The target is a Gfo/Idh/MocA family oxidoreductase from Bacillota.

Target sequence: MKKLNWGMLGTGWIAHEMGEALKRVNGEIYACCATSMESAEKYAEEFDVKNAYGSADEMFDDENIDIVYIATPHNSHYEFLMKALQSGKHVFCEKAITVNDTQLEEAVKLAKKRILLFVTA

Starting minibinder: MELKFKSPHQELAKQVVLAIAAKDGRDAERIEITQDGDTITVRIYRRDRPDEPIVYTFPVVDN

A model of the two together, with the target as the first chain:
């Protein structure tokens, strides 16, 4: 099977942990995104990421991304989760505990409707 | 690794499970993968926190 193109949403500690894991299994970190282009470019240099974005919307417009890893601060999970699913991408949402039961149910329904994988911890 | 999932994205799920194992399984005593109906659950039992497994779920989508 072709390697998945991962899009890393957030470049903090959690994104570094997954980035190291993906390198260990020869995963493709295709894109990354942070609120500042400087942070995105630093992560891209560290993990050999092909595409660094300064906004989530720009990353979600990239049709080559297969799966988005959401590693942003907890208060933004629902917004990014729904946008990523709406853009037709699979989602891995780290520590979705800040998404209430109603929000989680909505995300699961959207993923089912669009035939997308939604992984949550 | 051969994983038997009920998912239209079975090969994608395998790559995700491999990434989870690489991230959280390095210090794990045991990794459990179970399927109950349309949900796949990965549980990672760490040696220093055996009563606090890290749990990931994969809600399965039907075509």
């Amino acid at each position: 099977m072709k390697k998945l193109n991962w899009g890393m949403l957030g470049t903090g500690w959690i994104a570094h942990e997954m980035g190291e894991a993906l390198k260990r299994v020869n995963g493709e970190i295709y894109a990354c995104c942070a609120t500042s282009m400087e942070s995105a470019e630093k992560y891209a240099e560290e993990f050999d990421v092909k595409n660094a974005y300064g906004s989530a919307d720009e990353m979600f417009d990239d049709e080559n991304i297969d799966i988005v890893y959401i590693a942003t601060p907890h208060n933004s999970h629902y917004e990014f989760l729904m946008k990523a699913l709406q853009s037709g991408k699979h989602v891995f949402c780290e520590k979705a505990i800040t998404v209430n039961d109603t929000q989680l149910e909505e995300a699961v329904k959207l993923a089912k409707k669009r035939i997308l994988l939604f992984v949550t911890a | 690794m051969e994983l038997k999932f009920k998912s239209p994205h079975q090969e994608l799920a395998k790559q995700v499970v491999l990434a989870i194992a690489a991230k959280d399984g390095r210090d794990a005593e045991r990794i459990e993968i179970t399927q109950d109906g349309d949900t796949i659950t990965v549980r990672i039992y760490r040696r220093d926190r055996p009563d606090e497994p890290i749990v990931y779920t994969f809600p399965v989508v039907d075509n």

All structures here are predicted, and each verdict on binding is computed from the modelled interface rather than measured.

## Trial 1: Position 59

P59->H replaces a proline in the binder's third strand that rests against target V108 and F118. The result is a far better predicted binder and becomes the incumbent. H59 keeps both contacts and adds a backbone hydrogen bond to target F118. Proline has no amide hydrogen to donate, so removing it probably lets the two strands pair more fully.

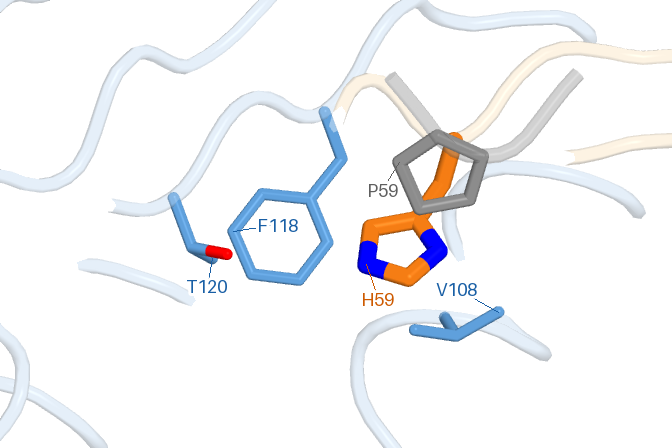
P59->H beside target V108, F118 and T120, with the old side chain gray, the new one orange and target residues blue. The close-ups each come from a single predicted structure, whose polar contacts are dashed; the text goes by what most predictions agree on, which may be fewer bonds.

## Trial 2: Position 23

Binder K23, in the first helix, touches target E17 and M18 and forms a salt bridge with E94. K23->L leaves predicted binding essentially unchanged, and lysine stays. Leucine loses the bridge but lies against target E17, M18 and A21, suggesting that nonpolar packing can make up for the charge.

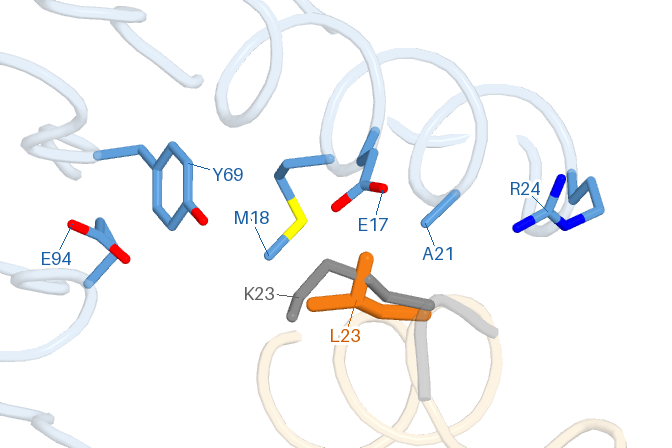
K23->L among target E17, M18, A21 and E94.

## Trial 3: Position 13

A13->R lengthens a helix residue that only grazes target L117. The variant is neither a better nor a poorer predicted binder and is set aside. Arginine packs against L117 while binder L12 loses that contact, so gains and losses may cancel.

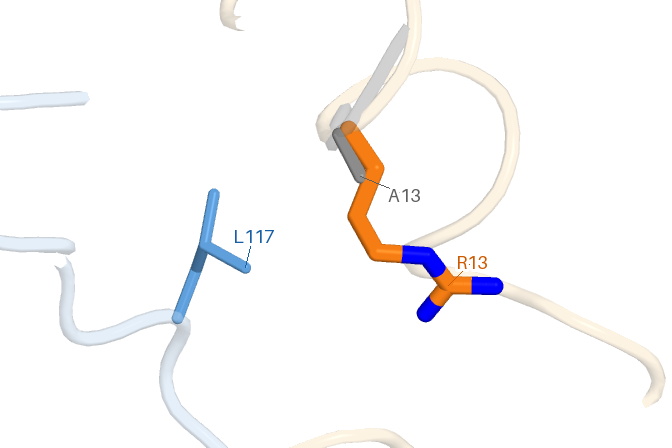
A13->R next to target L117.

## Trial 4: Positions 21, 22 and 61

In A21->L/A22->S/V61->P, binder A21 has no lasting target contact, its helix neighbor A22 touches target A21 and hydrogen-bonds through its backbone to R24, and loop residue V61 meets target K112 and I115. Together the mutations give a better predicted binder, the new incumbent.

Binder L21 still makes no consistent contact. S22 adds hydrogen bonds to target R24 and the backbone of target A21, while P61 settles against target I115 and L116. Either the polar contacts or a stiffer loop could help, but their effects are not separated here.

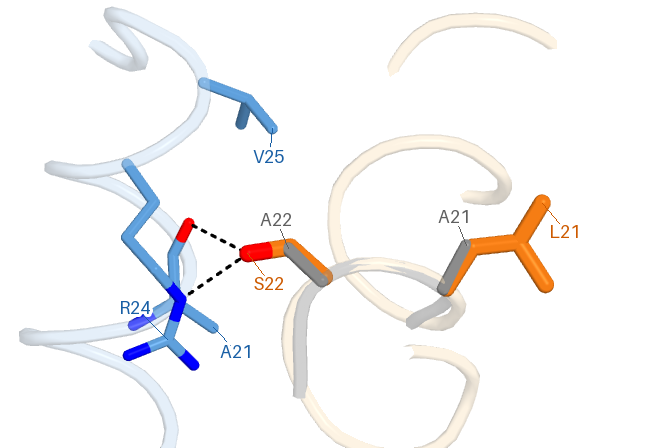
A22->S and A21->L near target A21, R24 and V25.

## Trial 5: Position 9

H9->L alters a binder loop residue in light contact with target H90 and I115. Predicted binding is comparable, so the incumbent stands. Leucine reaches target H90, L116 and L117, but the salt bridge from binder D38 to target K112 disappears, perhaps offsetting the extra packing.

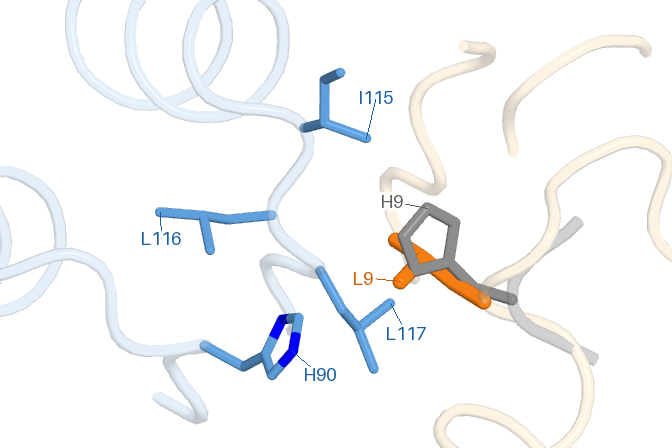
H9->L beside target H90, I115, L116 and L117.

## Trial 6: Position 23

K23->W puts a large aromatic group where lysine contacts target E17, M18 and A21 and pairs with E94. This is a poorer predicted binder and is discarded. Tryptophan touches target I14, E17 and M18, without the salt bridge, and binder A19 loses target W6. Since leucine tolerates loss of the bridge, bulk that disturbs the helix is the likelier cause.

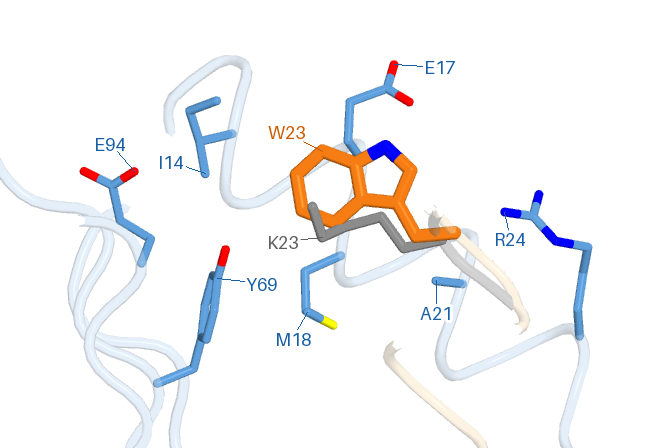
K23->W among target I14, E17, M18, A21 and E94.

## Trial 7: Positions 15, 23 and 59

Q15->M/K23->M/H59->W changes three contact residues. Binder Q15 packs against target K3 and L4 and hydrogen-bonds to the backbone of K2 and L4; K23 bridges to target E94; and H59 meets target V108 and F118. The combination yields a poorer predicted binder and is not kept.

W59 preserves the strand pairing and adds target L104 and T120, but M15 retains only its packing on L4, and M23 cannot form a salt bridge. Lost polar contacts may outweigh the added surface, although no one mutation can be blamed.

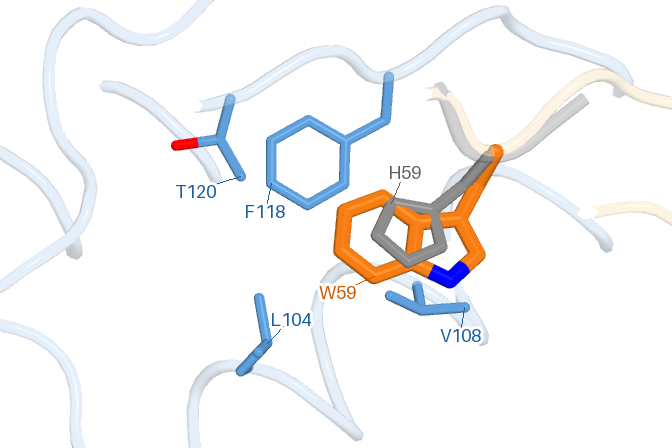
H59->W beside target L104, V108, F118 and T120.

## Trial 8: Position 16

V16->A trims a helix residue seated against target W6 and F92. A poorer predicted binder results, and valine is retained. Alanine scarcely reaches W6 and loses F92, while binder Q15 gives up its hydrogen bonds to the target backbone. Valine probably both fills this aromatic patch and holds the helix in position.

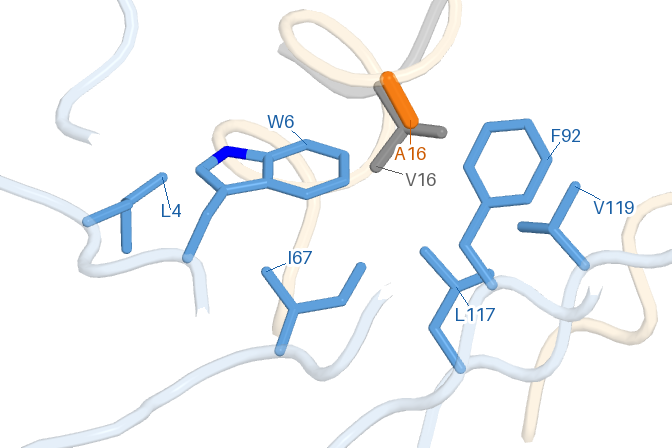
V16->A with target W6, F92 and nearby hydrophobic residues.

## Trial 9: Position 13

A13->V adds two methyl groups to the binder alanine that brushes target L117. This design is a better predicted binder and takes over as the incumbent. Valine also makes only marginal contact with L117, so the contacts do not explain the gain.

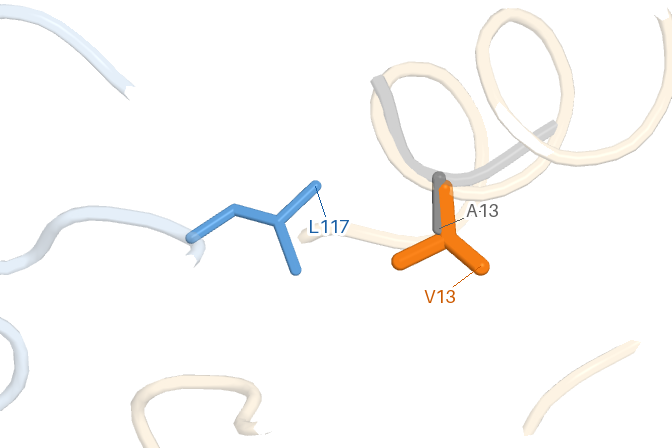
A13->V next to target L117.

## Trial 10: Position 22

S22->A removes the hydroxyl from a binder residue hydrogen-bonded to target A21 and R24. The variant is an equivalent predicted binder, and serine stays. Alanine keeps the packing on target A21 and the backbone bond to R24. The hydroxyl's bonds therefore seem dispensable, which points to binder L21 or P61 as the source of the gain in trial 4.

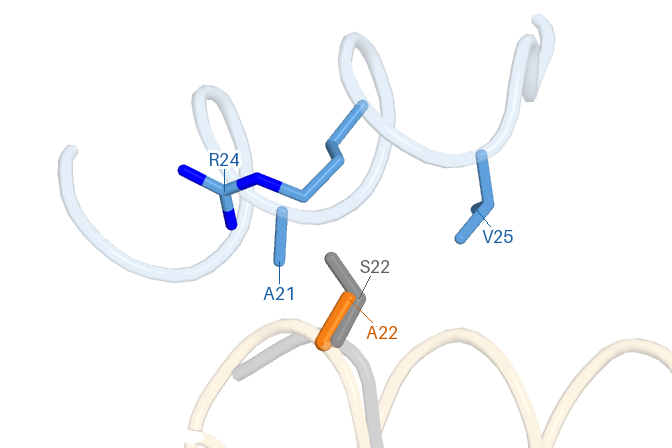
S22->A near target A21, R24 and V25.

## Trial 11: Positions 12, 14 and 49

In L12->P/K14->Q/R49->A, binder L12 sits against target L4, H90 and L117, whereas K14 and R49 have no persistent target partners. The outcome is a poorer predicted binder, and the incumbent remains. P12 holds only target L4, Q14 brushes target M1, and A49 stays clear of the interface. Proline is the main suspect because it sheds contacts and can distort a helix, but it is not tested alone here.

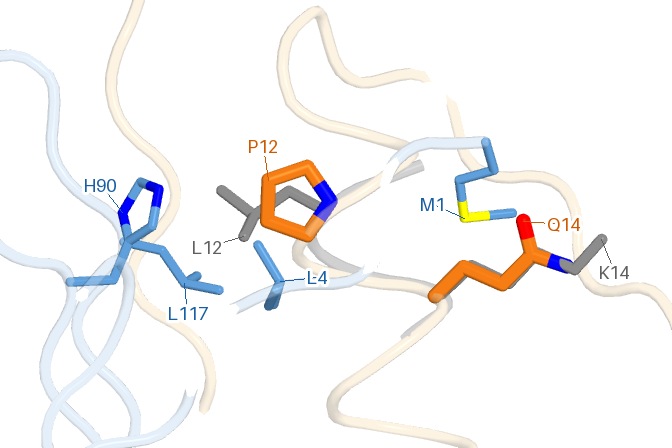
L12->P and K14->Q near target M1, L4, H90 and L117.

## Trial 12: Positions 9, 12 and 22

H9->L/L12->P/S22->A replaces the binder histidine grazing target I115, the leucine against target L4, H90 and L117, and the serine bonded to target A21 and R24. It makes a poorer predicted binder and is dropped. L9 packs against target I115 and L116, P12 loses target L117, and A22 lacks the hydroxyl's bonds. The mutations at 9 and 22 each made little difference alone, so proline is the probable cause.

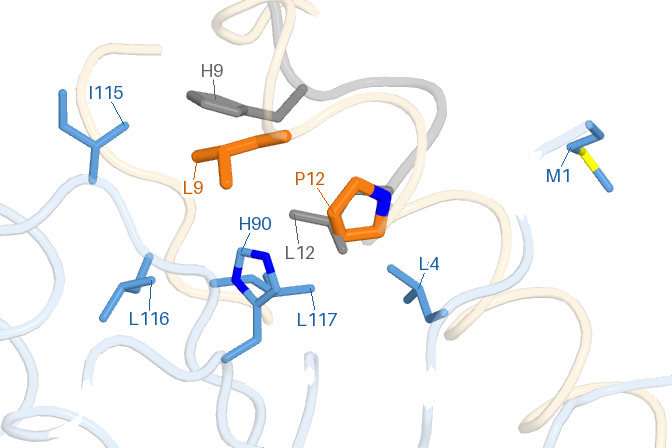
L12->P and H9->L beside target L4, H90, I115, L116 and L117.

## Trial 13: Position 38

D38->E extends a binder loop residue that forms a salt bridge with target K112. Predicted binding holds level, and aspartate is kept. Glutamate makes the same bridge, presumably because the flexible lysine accommodates either length.

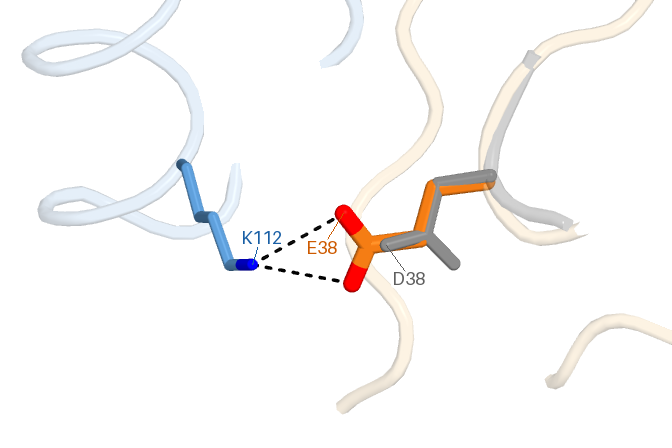
D38->E next to target K112.

## Trial 14: Positions 12, 23 and 38

L12->I/K23->I/D38->Q alters the binder leucine against target L4, H90 and L117, along with the residues bridging to target E94 and K112. The design is a poorer predicted binder and goes no further.

Both isoleucines keep their predecessors' packing partners and Q38 still touches K112, but both salt bridges vanish. Binder Q15 also loses its bonds to the target backbone, and A19 leaves target W6. Two beta-branched side chains may shift the helix, though this cannot be separated from the loss of charge.

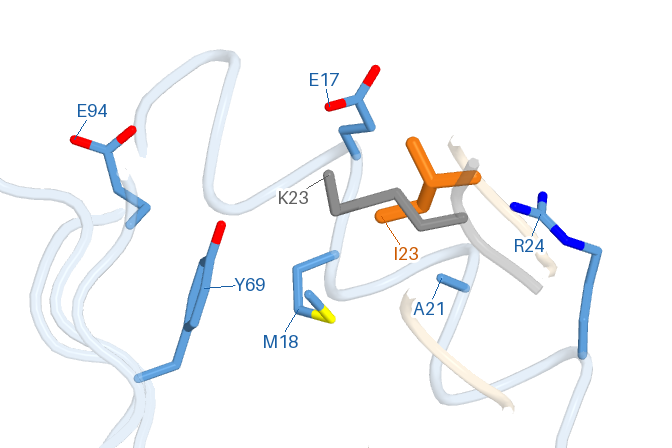
K23->I among target E17, M18, A21 and E94.

## Trial 15: Positions 19, 38 and 61

A19->P/D38->E/P61->L changes the binder's helix contact with target W6, its bridge to K112 and its loop contact with I115 and L116. What emerges is a far poorer predicted binder, which is rejected.

P19 leaves W6 for target A21, L22 and V25, and L61 merely skims target L117. E38 keeps the bridge and was harmless alone. A proline within the helix, a loosened terminal loop, or both probably account for the decline.

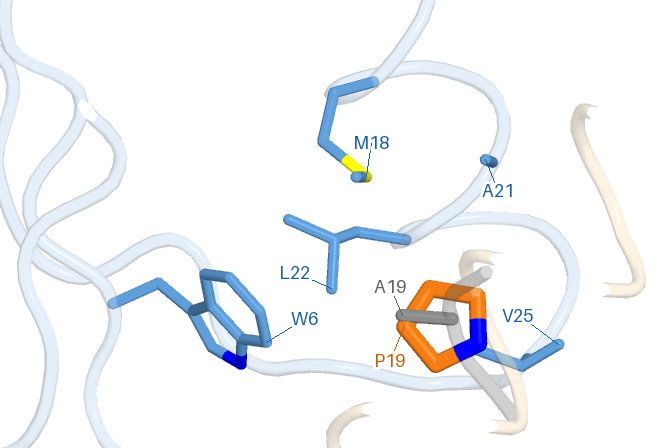
A19->P near target W6, M18, A21, L22 and V25.

## Trial 16: Position 10

Q10->A shortens a binder helix residue with no regular target contact. The variant is much the same as a predicted binder and is not adopted. Alanine likewise has no partner, consistent with a position outside the interface.

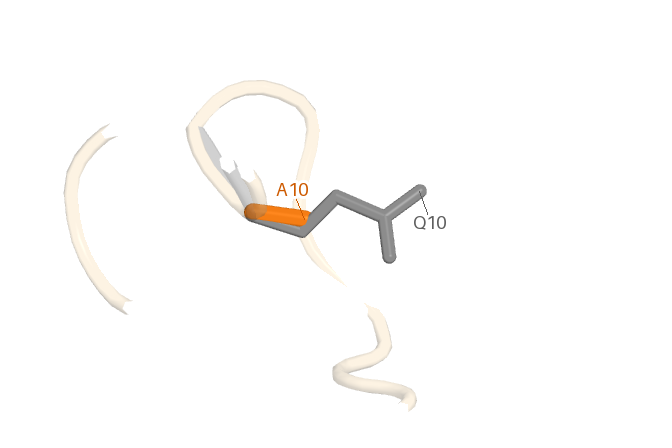
Q10->A, with no target residue close enough to be drawn.

## Trial 17: Position 12

L12->P alone replaces the binder leucine lying against target L4, H90 and L117. It gives a poorer predicted binder, leaving the incumbent in place. Proline retains only L4. Lost packing, perhaps with helix distortion, appears sufficient to cause a decline, supporting the interpretation of trials 11 and 12.

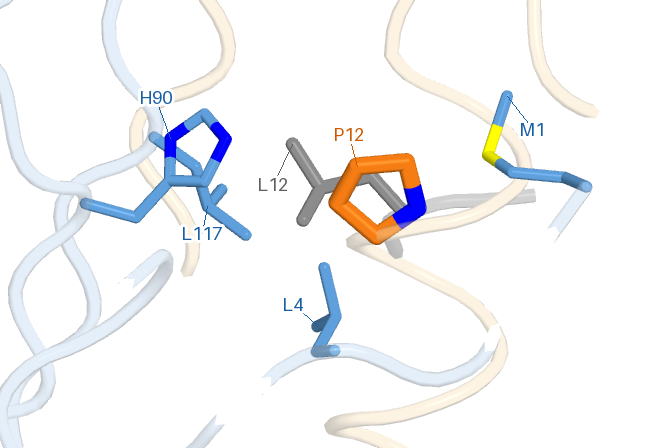
L12->P beside target M1, L4, H90 and L117.

## The final design and the target's preferences

The best design, from trial 9, carries A13->V/A21->L/A22->S/P59->H/V61->P. It is a far better predicted binder than the starting sequence, and its interface is modelled with confidence.

Final sequence: MELKFKSPHQELVKQVVLAILSKDGRDAERIEITQDGDTITVRIYRRDRPDEPIVYTFHVPDN

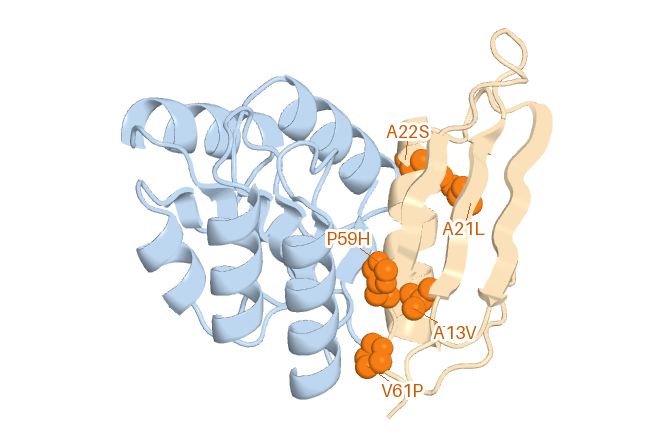
The final complex, with the target pale blue, the binder pale orange and side chains that differ from the start as orange spheres.

The predictions favor a binder that engages this target with both a strand and a helix. On the strand, binder T57 and H59 pair with the backbone of target T120 and F118, and position 59 appears to need a residue that can donate a backbone hydrogen bond. Binder Y56 and F58, never varied, cover target F92, A121, L117 and V119, with P61 against I115 and L116.

On the helix, the predictions favor leucine at 12 against target L4, H90 and L117, and valine at 16 against W6 and F92. Valine is also preferred at 13, for unclear reasons. Less directly, they support Q15 for bonding to the target backbone and a small A19 against W6. Binder position 23 accepts lysine or leucine, 22 serine or alanine, and 38 either acidic residue. The changes to avoid are proline at 59, at 12 and probably at 19, shrinking V16, and tryptophan at 23.